Biochemist: The target is thioredoxin: MEQIKELTDEKLANITQNGRVVVEFSADWCPDCRFLEPFMPAIEQDFADAKFYNVDRDESIDIAKKLNIMGIPSFVVYQDGQEIGRLVNKDRKTKKEVEDFLRSLD

The starting binder is an antibody Fv: VH: QVQLPESGPRLVKPSETLSLTCSVSGESITSGIKLWTWIRQHPGKGLEWIGNIDKYGDTKYSPSLKTRLTISIDTSKNQFYLRLNSATAADTAVYYCARIQAIKIRGRKSLLGMDVWGQGTTVTVSS VL: DIVMTQSPLSLPVTPGEPASISCRSSQSLLSLKGVNMLDWYLQKPGQSPQLLIYLASRRFSGVPDRFSGSGSGTYFTLKISRVEAEDVGVYYCMQSVEYPFTFGQGTKVEIK

Computed backbone of the complex, before any changes:
């Protein structure tokens, strides 16, 4: 998964403009993000038709606020530049919950 | 010097709401990356984590209290708050606020621990 | 929830002698980056808790070097190389690897 430290409006548009793109917002200190981290490689493999990006929420706070990212880890999914779904909340997320969310967008 | 005085009613009647305030002095509540934390200690027992809130308003709650618990923050007053609805005698405890900081270690942020504590306030839930 | 179990629960000590407290977790506290998310706190009589050790082995600022932490995974130790009278109180370990954060039951250290 490609890591993005400082996400801007311009960069977001560039990385999401074509195909399916999954953007994960997280922070290294976050226990719920650490819980999910070991499962992300398998999720990426199971959804290999999408590009996955990880954004540090604390280094990208302006864009996270614009997107109303309330809680981490959170996911926003784009198709050809348009948001098609999100899993944004304060709860811990399991591998199954993330996979079920991603499948629901088909 | 950062200080975290707790304040609020010391006596709460059963079924009423336990409400406490933590006033942050010596720094801005929005400075850096911090978890503003509530801890309690029942008489003769150990420490129990209640929950925390960050400067973005993101909360984490103890599962045992989650249905009755609200933690909130007012950055303009430099304060964060605890509300525990439907109080019972089992909620009688000393309540502490505490600060957790995230620090950078080898290019990644990790939680340091509760490095500042309030003095604690005793809340009794009784008729 | 991760259960934290301390031993012993009561530790009478003689000043000048070493003391050791153990903490065992029901799950590993080791993160993927090799960092153990384990703190040690001291609550002196009539006082708020204070941080002694974070990340299993790092001494917090102002904590005397007679305090040391060690261990990894599920088993951790706090050692006091030469106990002083001011070291009396209840010692707690706490994990912050996952929510809810959980404490051990406490170890009461007192002068015998």
């Amino acid at each position: 998964m490609e890591q993005i430290k400082e996400l801007t409006d311009e960069k977001l548009a560039n990385i999401t403009q074509n195909g399916r793109v999954v953007v994960e917002f997280s922070a290294d200190w976050c226990p719920d993000c650490r819980f999910l981290e070991p499962f992300m490689p398998a999720i990426e493999q199971d959804f290999a038709d999408a590009k996955f990006y990880n954004v540090d929420r604390d280094e990208s706070i302006d864009i996270a606020k614009k997107l109303n990212i309330m809680g981490i880890p959170s996911f926003v999914v784009y198709q050809d530049g348009q948001e098609i779904g999100r899993l944004v909340n304060k709860d811990r997320k399991t591998k199954k919950e993330v996979e079920d969310f991603l499948r629901s967008l088909d | 010097q950062v200080q975290l005085p707790e304040s609020g009613p010391r006596l709460v009647k059963p079924s009423e709401t336990l409400s406490l305030t933590c006033s942050v002095s010596g720094e801005s509540i929005t400075s850096g990356i911090k978890l503003w934390t509530w801890i309690r200690q029942h008489p003769g027992k150990g420490l129990e984590w209640i929950g925390n809130i960050d400067k973005y308003g993101d909360t984490k709650y103890s599962p045992s209290l989650k249905t009755r618990l609200t933690i909130s923050i007012d950055t303009s007053k430099n304060q964060f708050y605890l509300r525990l609805n439907s109080a019972t005698a089992a909620d009688t405890a000393v309540y502490y606020c505490a600060r957790i900081q995230a620090i950078k270690i080898r290019g990644r942020k990790s939680l340091l621990g509760m490095d500042v504590w309030g003095q604690g306030t005793t809340v009794t839930v009784s008729s | 929830d991760i259960v934290m179990t301390q031993s012993p629960l009561s530790l009478p000590v003689t000043p000048g002698e070493p003391a050791s407290i153990s903490c065992r977790s029901s799950q590993s506290l080791l993160s993927l980056k090799g960092v153990n998310m384990l703190d040690w706190y001291l609550q002196k009589p009539g006082q708020s808790p204070q941080l002694l050790i974070y990340l299993a082995s790092r001494r917090f600022s102002g904590v005397p070097d007679r305090f040391s932490g060690s261990g990894s995974g599920t088993y951790f130790t706090l050692k006091i190389s030469r106990v002083e009278a001011e070291d009396v109180g209840v010692y707690y370990c706490m994990q912050s690897v996952e929510y809810p954060f959980t404490f051990g039951q406490g170890t009461k250290v007192e002068i015998k």

Where do they meet?

Structural biologist: The site includes thioredoxin's loop residues Asp28, Trp29, Arg57, Asp58 and Lys90 to Arg92, and its helical residues Pro31, Asp32, Arg34, Glu37, Pro38 and Ile61. Numbering is sequential along each chain; binder residues carry VH or VL, and unlabelled ones are the target's. None of these binders has been made or tested; structures and binding effects are all predictions.

Biochemist: What does VH L111T do to the starting design?

Structural biologist: VH Leu111, in CDR-H3, rests against Trp29 and Pro31. With threonine, predicted binding is much weaker. No reliable pose emerges, but a shorter, more polar side chain probably suits this nonpolar patch poorly.

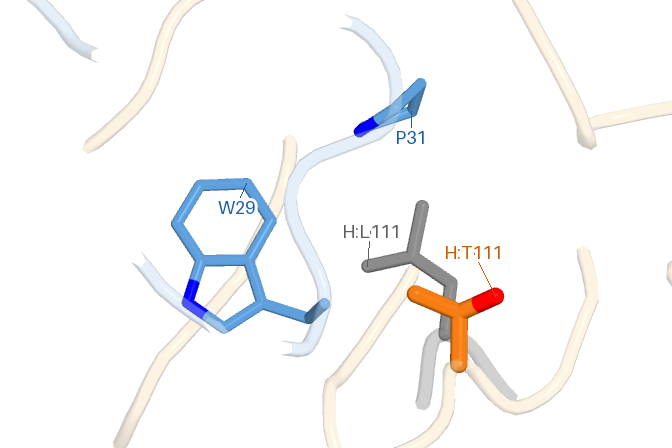
VH L111T beside Trp29 and Pro31, with the old side chain gray, the new one orange and target residues blue. In every panel, a dashed line is a polar contact in that particular model; the text counts only contacts that most of the models share.

Biochemist: And VL V97F, in CDR-L3?

Structural biologist: VL Val97 only grazes Pro31. The modelled interface improves, making this the current lead. Phenylalanine lies against Arg34 and adds a backbone hydrogen bond to it. That apparently outweighs losing VH hydrogen bonds to Gly71 and Lys90, and VH Leu111's contact with Pro31.

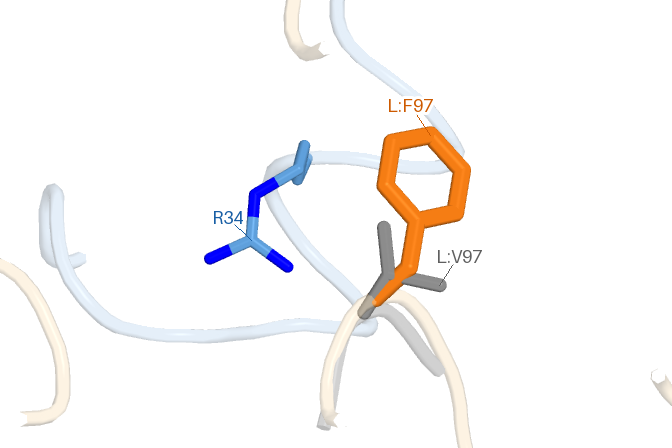
VL V97F beside Arg34.

Biochemist: Building on that, what about VH Y56F+D58E with VL Y99V?

Structural biologist: In CDR-H2, VH Tyr56 touches Arg57 and Ile61 and hydrogen-bonds to target Asp58, while VH Asp58 pairs with Arg57. VL Tyr99 meets Pro31 and Arg92. This step is predicted to impair binding. Both new VH residues reach Met70, but that hydrogen bond and salt bridge disappear. Those losses may matter, as may the smaller VL side chain, although it keeps its contacts.

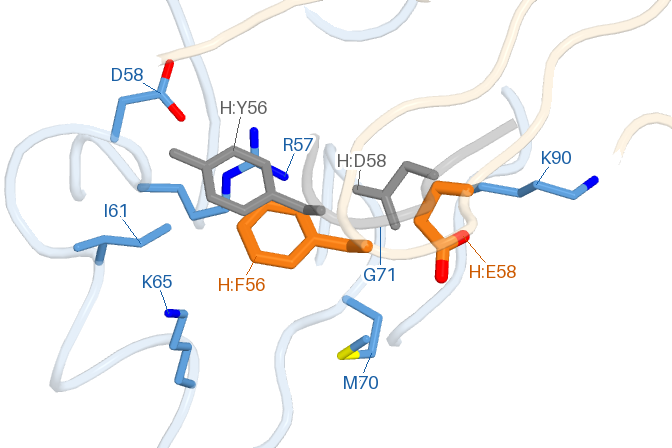
VH Y56F+D58E among target Arg57, Asp58, Ile61 and Met70.

Biochemist: How does VL K33R+M37I fare, in CDR-L1?

Structural biologist: VL Lys33 brushes Glu37, and VL Met37 leans on Arg34. Predicted binding is about the same, so the current lead stays. Arginine forms salt bridges with Asp28 and Glu37 while isoleucine withdraws from Arg34, perhaps cancelling a gain.

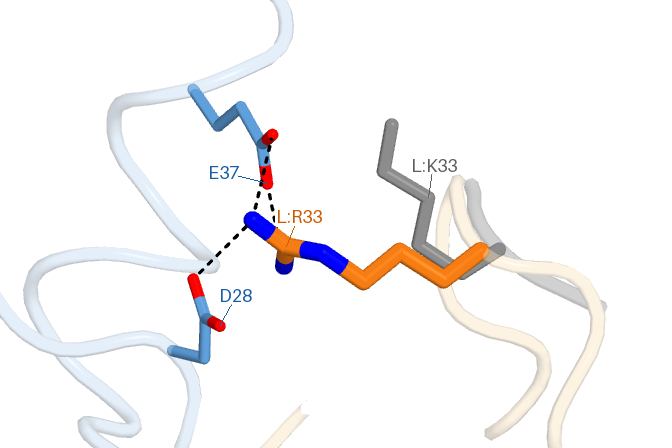
VL K33R with Asp28 and Glu37.

Biochemist: What about VH A102Y with VL Y99W+F101D?

Structural biologist: VH Ala102 touches Trp29, and both VL aromatics sit against Pro31. The modelled interface deteriorates sharply, leaving no dependable pose. Extra bulk or a charge beside proline could be responsible, but this step cannot separate them.

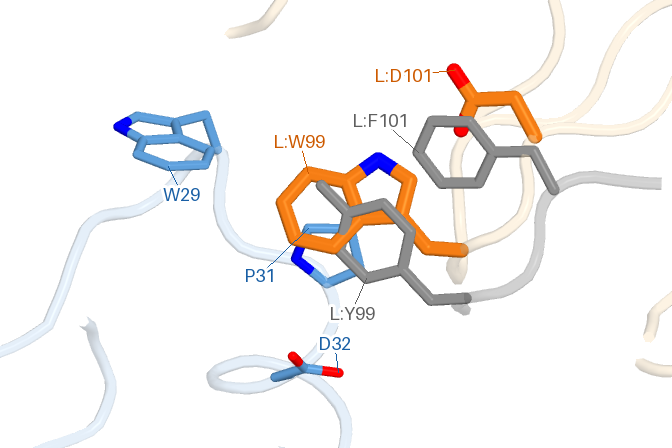
VL Y99W+F101D near Trp29, Pro31 and Asp32.

Biochemist: And VH L35E alone?

Structural biologist: VH Leu35, in CDR-H1, contacts Trp29. The variant is a far poorer predicted binder. Glutamate still reaches the ring, but probably pays heavily for shedding water there. Keeping a contact does not guarantee suitable chemistry.

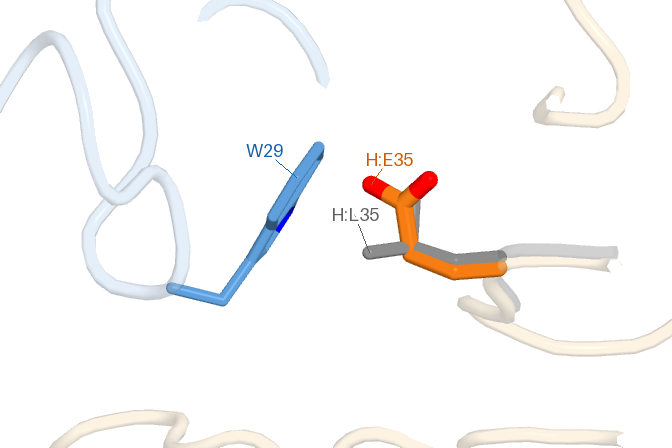
VH L35E beside Trp29.

Biochemist: What happens with VH D54Y, in CDR-H2?

Structural biologist: VH Asp54 forms a salt bridge with Arg57. Predicted binding hardly moves, and the change is set aside. Tyrosine touches Trp29 and Arg57 and hydrogen-bonds to target Asp58, while VH Tyr56 loses Arg57. It looks like an even trade.

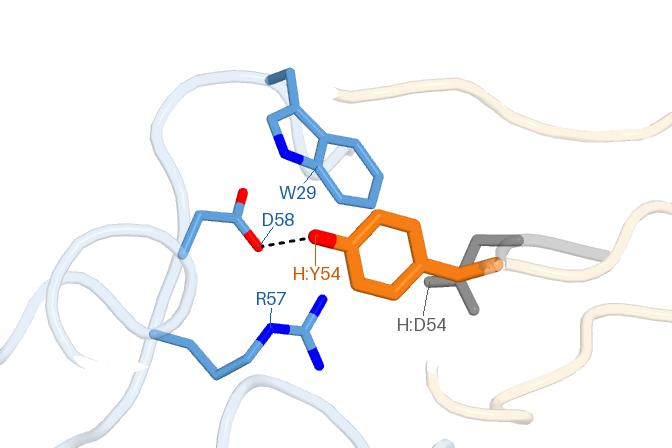
VH D54Y with target Trp29, Arg57 and Asp58.

Biochemist: And VH Y56H with VL Y99L?

Structural biologist: VH Tyr56 engages target Arg57, Asp58 and Ile61; VL Tyr99 engages Pro31 and Arg92. Predicted binding is weaker. Histidine retains only Ile61, whereas leucine keeps both partners. New VH contacts with Lys90 and Asp91 apparently cannot compensate, though either tyrosine could be the one that matters.

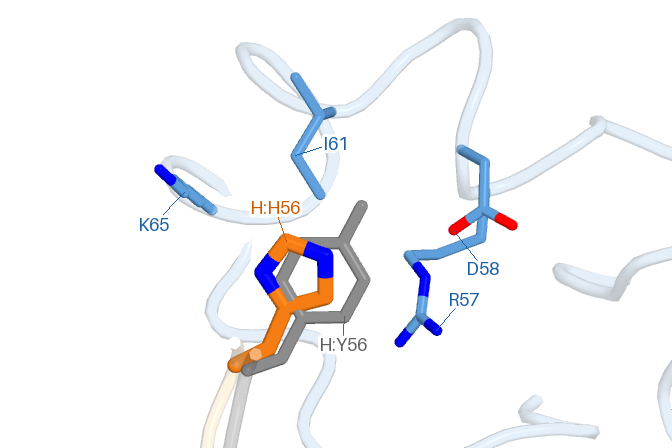
VH Y56H near target Arg57, Asp58, Ile61 and Lys65.

Biochemist: What comes of VH K60D with VL S96Q+F97W?

Structural biologist: VH Lys60 pairs with Asp32 and hydrogen-bonds to Lys90's backbone. VL Ser96 skims Pro31 and Arg34, and VL Phe97 holds Arg34. The modelled interface deteriorates. Both new VL residues make backbone hydrogen bonds to Arg34, so the likelier cause is the aspartate, which faces Asp32 with a like charge.

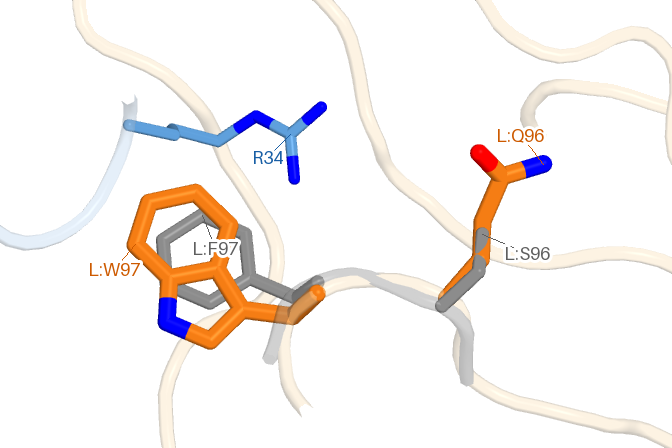
VL S96Q+F97W beside Arg34.

Biochemist: How about VH D54Y+K109Y with VL S31T?

Structural biologist: VH Asp54 pairs with Arg57, VH Lys109 in CDR-H3 contacts Trp29 and pairs with Glu59, and VL Ser31 grazes Arg34. This is a better predicted binder and becomes the current lead. Both tyrosines lie against Trp29, VH Tyr54 hydrogen-bonds to target Asp58, and threonine settles on Arg34. VH Ala102 and VH Leu111 leave Trp29, while salt bridges to Glu37 and Asp91 form elsewhere. VH D54Y alone is neutral, so the gain presumably needs at least one companion.

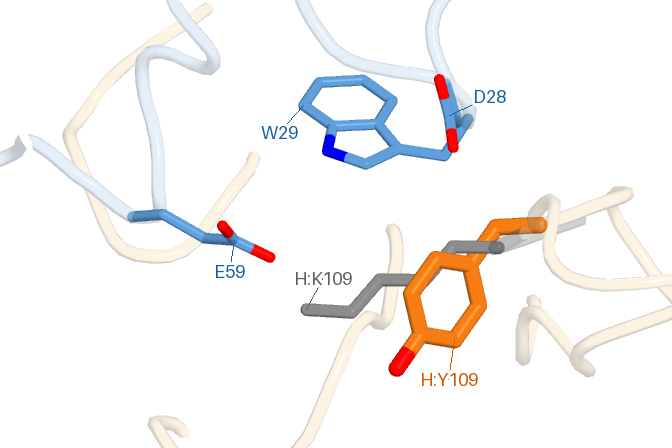
VH K109Y with Asp28, Trp29 and Glu59.

Biochemist: From there, what does VL K33R+F60A do?

Structural biologist: Neither VL Lys33 nor VL Phe60, in CDR-L2, touches the target consistently. The pair is predicted to improve binding and joins the current lead. Arginine bridges Asp28 and Glu37, hydrogen-bonds to Asp28's backbone and rests on Arg34; alanine makes no lasting contact. Arginine's broad, charged tip plausibly suits these acids, but its earlier pairing brings no gain, so the background or VL F60A may contribute.

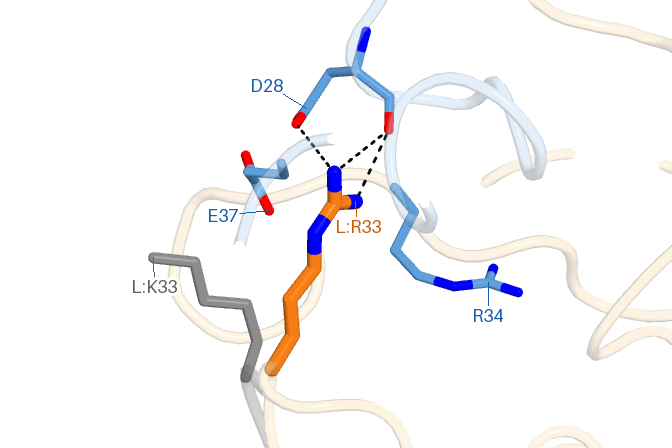
VL K33R among Asp28, Arg34 and Glu37.

Biochemist: And VH D58E+T59A with VL V35I?

Structural biologist: VH Asp58 pairs with Arg57, VH Thr59 hydrogen-bonds to Lys90, and VL Val35 has no regular partner. Predicted binding is essentially unchanged, so nothing carries forward. Glutamate keeps Arg57 and reaches Gly71's backbone, perhaps offsetting hydrogen bonds lost to Lys90, Trp29 and Asp28.

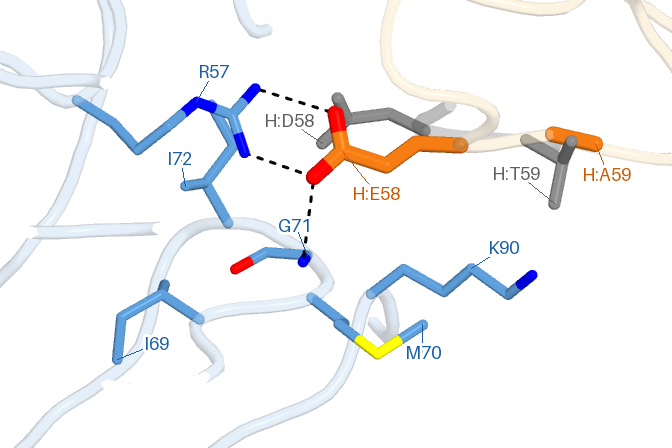
VH D58E+T59A near Arg57, Gly71 and Lys90.

Biochemist: What about VH Y109I with VL S96Q?

Structural biologist: VH Tyr109 touches Asp28 and Trp29, with a backbone hydrogen bond to Asp28; VL Ser96 brushes Arg34. Predicted binding stays level, and the current lead stands. All those contacts persist, suggesting that VH position 109 needs no aromatic ring.

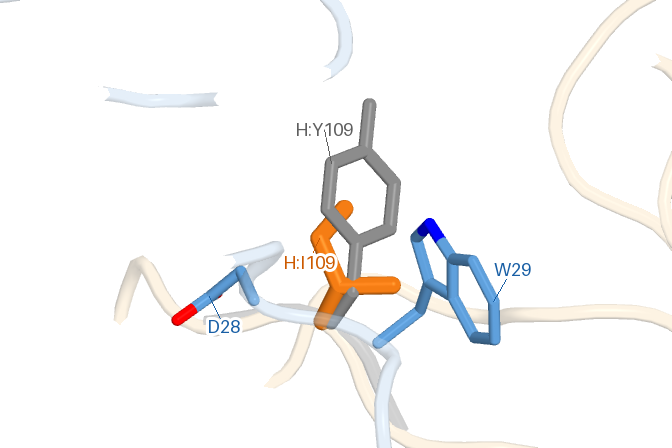
VH Y109I beside Asp28 and Trp29.

Biochemist: How does VH L35M+Y54F turn out?

Structural biologist: Both original residues contact Trp29, and VH Tyr54 hydrogen-bonds to it and to target Asp58. The modelled interface deteriorates greatly. Methionine stays on Trp29, but phenylalanine moves to Arg57 and Ile61, and neighboring contacts rearrange. The missing hydroxyl may be an anchor, although methionine could share the blame.

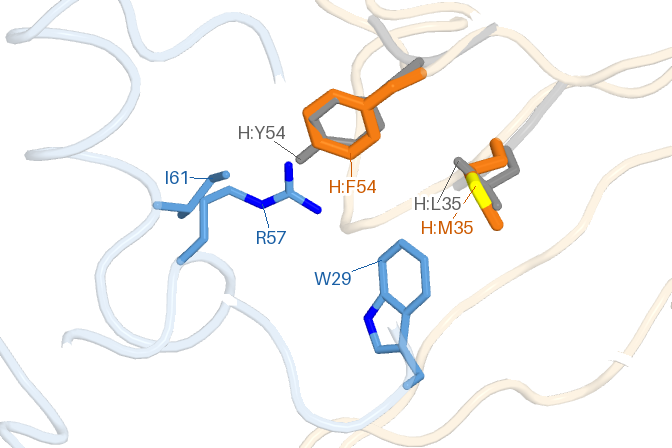
VH L35M+Y54F near Trp29, Arg57 and Ile61, with the old binder laid onto the new pose.

Biochemist: And VH L35V+Y56R with VL M37K?

Structural biologist: VH Leu35 meets Trp29, VH Tyr56 covers target Arg57, Asp58 and Ile61, and VL Met37 skims Arg34. Predicted binding is far weaker. Without a trustworthy pose, contacts cannot explain it; new positive charges near target arginines, or reduced reach toward Trp29, are possibilities.

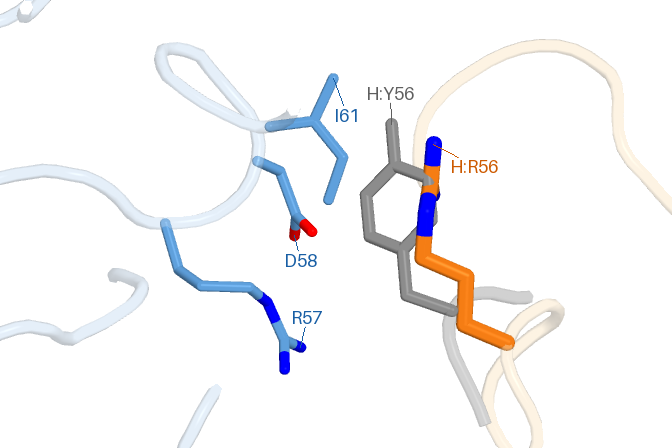
VH Y56R near target Arg57, Asp58 and Ile61.

Biochemist: What does VH L111Y with VL R33N do?

Structural biologist: VH Leu111 sits on Pro31, and VL Arg33 engages Asp28, Arg34 and Glu37. This step is predicted to impair binding severely. Tyrosine keeps Pro31 and hydrogen-bonds to Trp29's backbone, but asparagine disengages, VH Arg108 loses Asp28, and VH Leu35 loses Trp29. Lost charge pairing and crowding may both contribute.

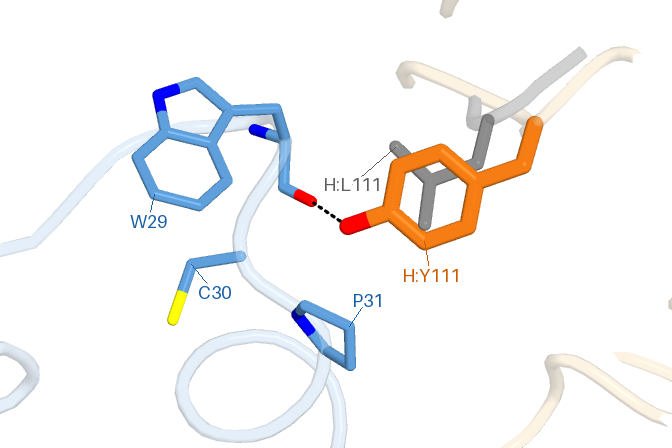
VH L111Y beside Trp29, Cys30 and Pro31.

Biochemist: Which design comes out best overall?

Structural biologist: The one carrying VH D54Y+K109Y and VL S31T+K33R+F60A+V97F, a far better predicted binder than the start, with a confidently modelled interface: VH: QVQLPESGPRLVKPSETLSLTCSVSGESITSGIKLWTWIRQHPGKGLEWIGNIYKYGDTKYSPSLKTRLTISIDTSKNQFYLRLNSATAADTAVYYCARIQAIKIRGRYSLLGMDVWGQGTTVTVSS VL: DIVMTQSPLSLPVTPGEPASISCRSSQSLLTLRGVNMLDWYLQKPGQSPQLLIYLASRRASGVPDRFSGSGSGTYFTLKISRVEAEDVGVYYCMQSFEYPFTFGQGTKVEIK

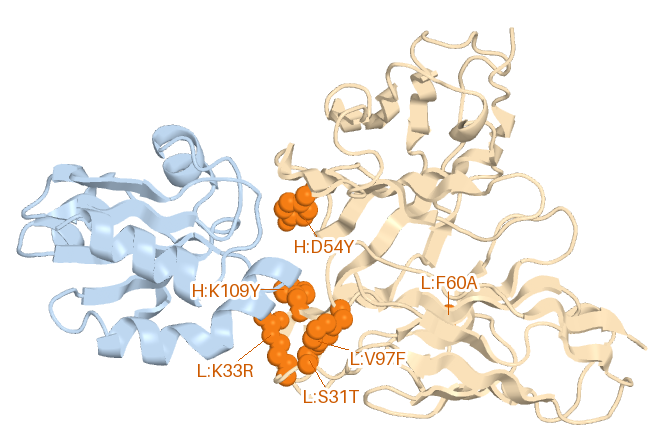
The final complex, with thioredoxin pale blue, the binder pale orange and side chains that differ from the start as orange spheres.

Biochemist: So what does this target want from a binder?

Structural biologist: The predictions favor nonpolar and aromatic cover for Trp29 and Pro31: VH Leu35, VH Leu111, VL Tyr99, and tyrosine or isoleucine at VH position 109. Beside target Asp58 they favor VH Tyr54 and VH Tyr56, which offer both ring and hydroxyl. Near Arg34 they favor VL Phe97, the only gain traced to a single change.

Around that core they favor complementary charges: VL Arg33 and VH Arg108 toward Asp28 and Glu37, VH Lys60 toward Asp32, VH Asp58 toward Arg57, and VL Glu98 toward Arg92. They most clearly disfavor an acid at VH position 35 and a small polar residue at VH position 111. Less certainly, since the evidence comes from combined changes, they argue against like charges facing each other, removing those tyrosine hydroxyls, and adding bulk or charge around Pro31.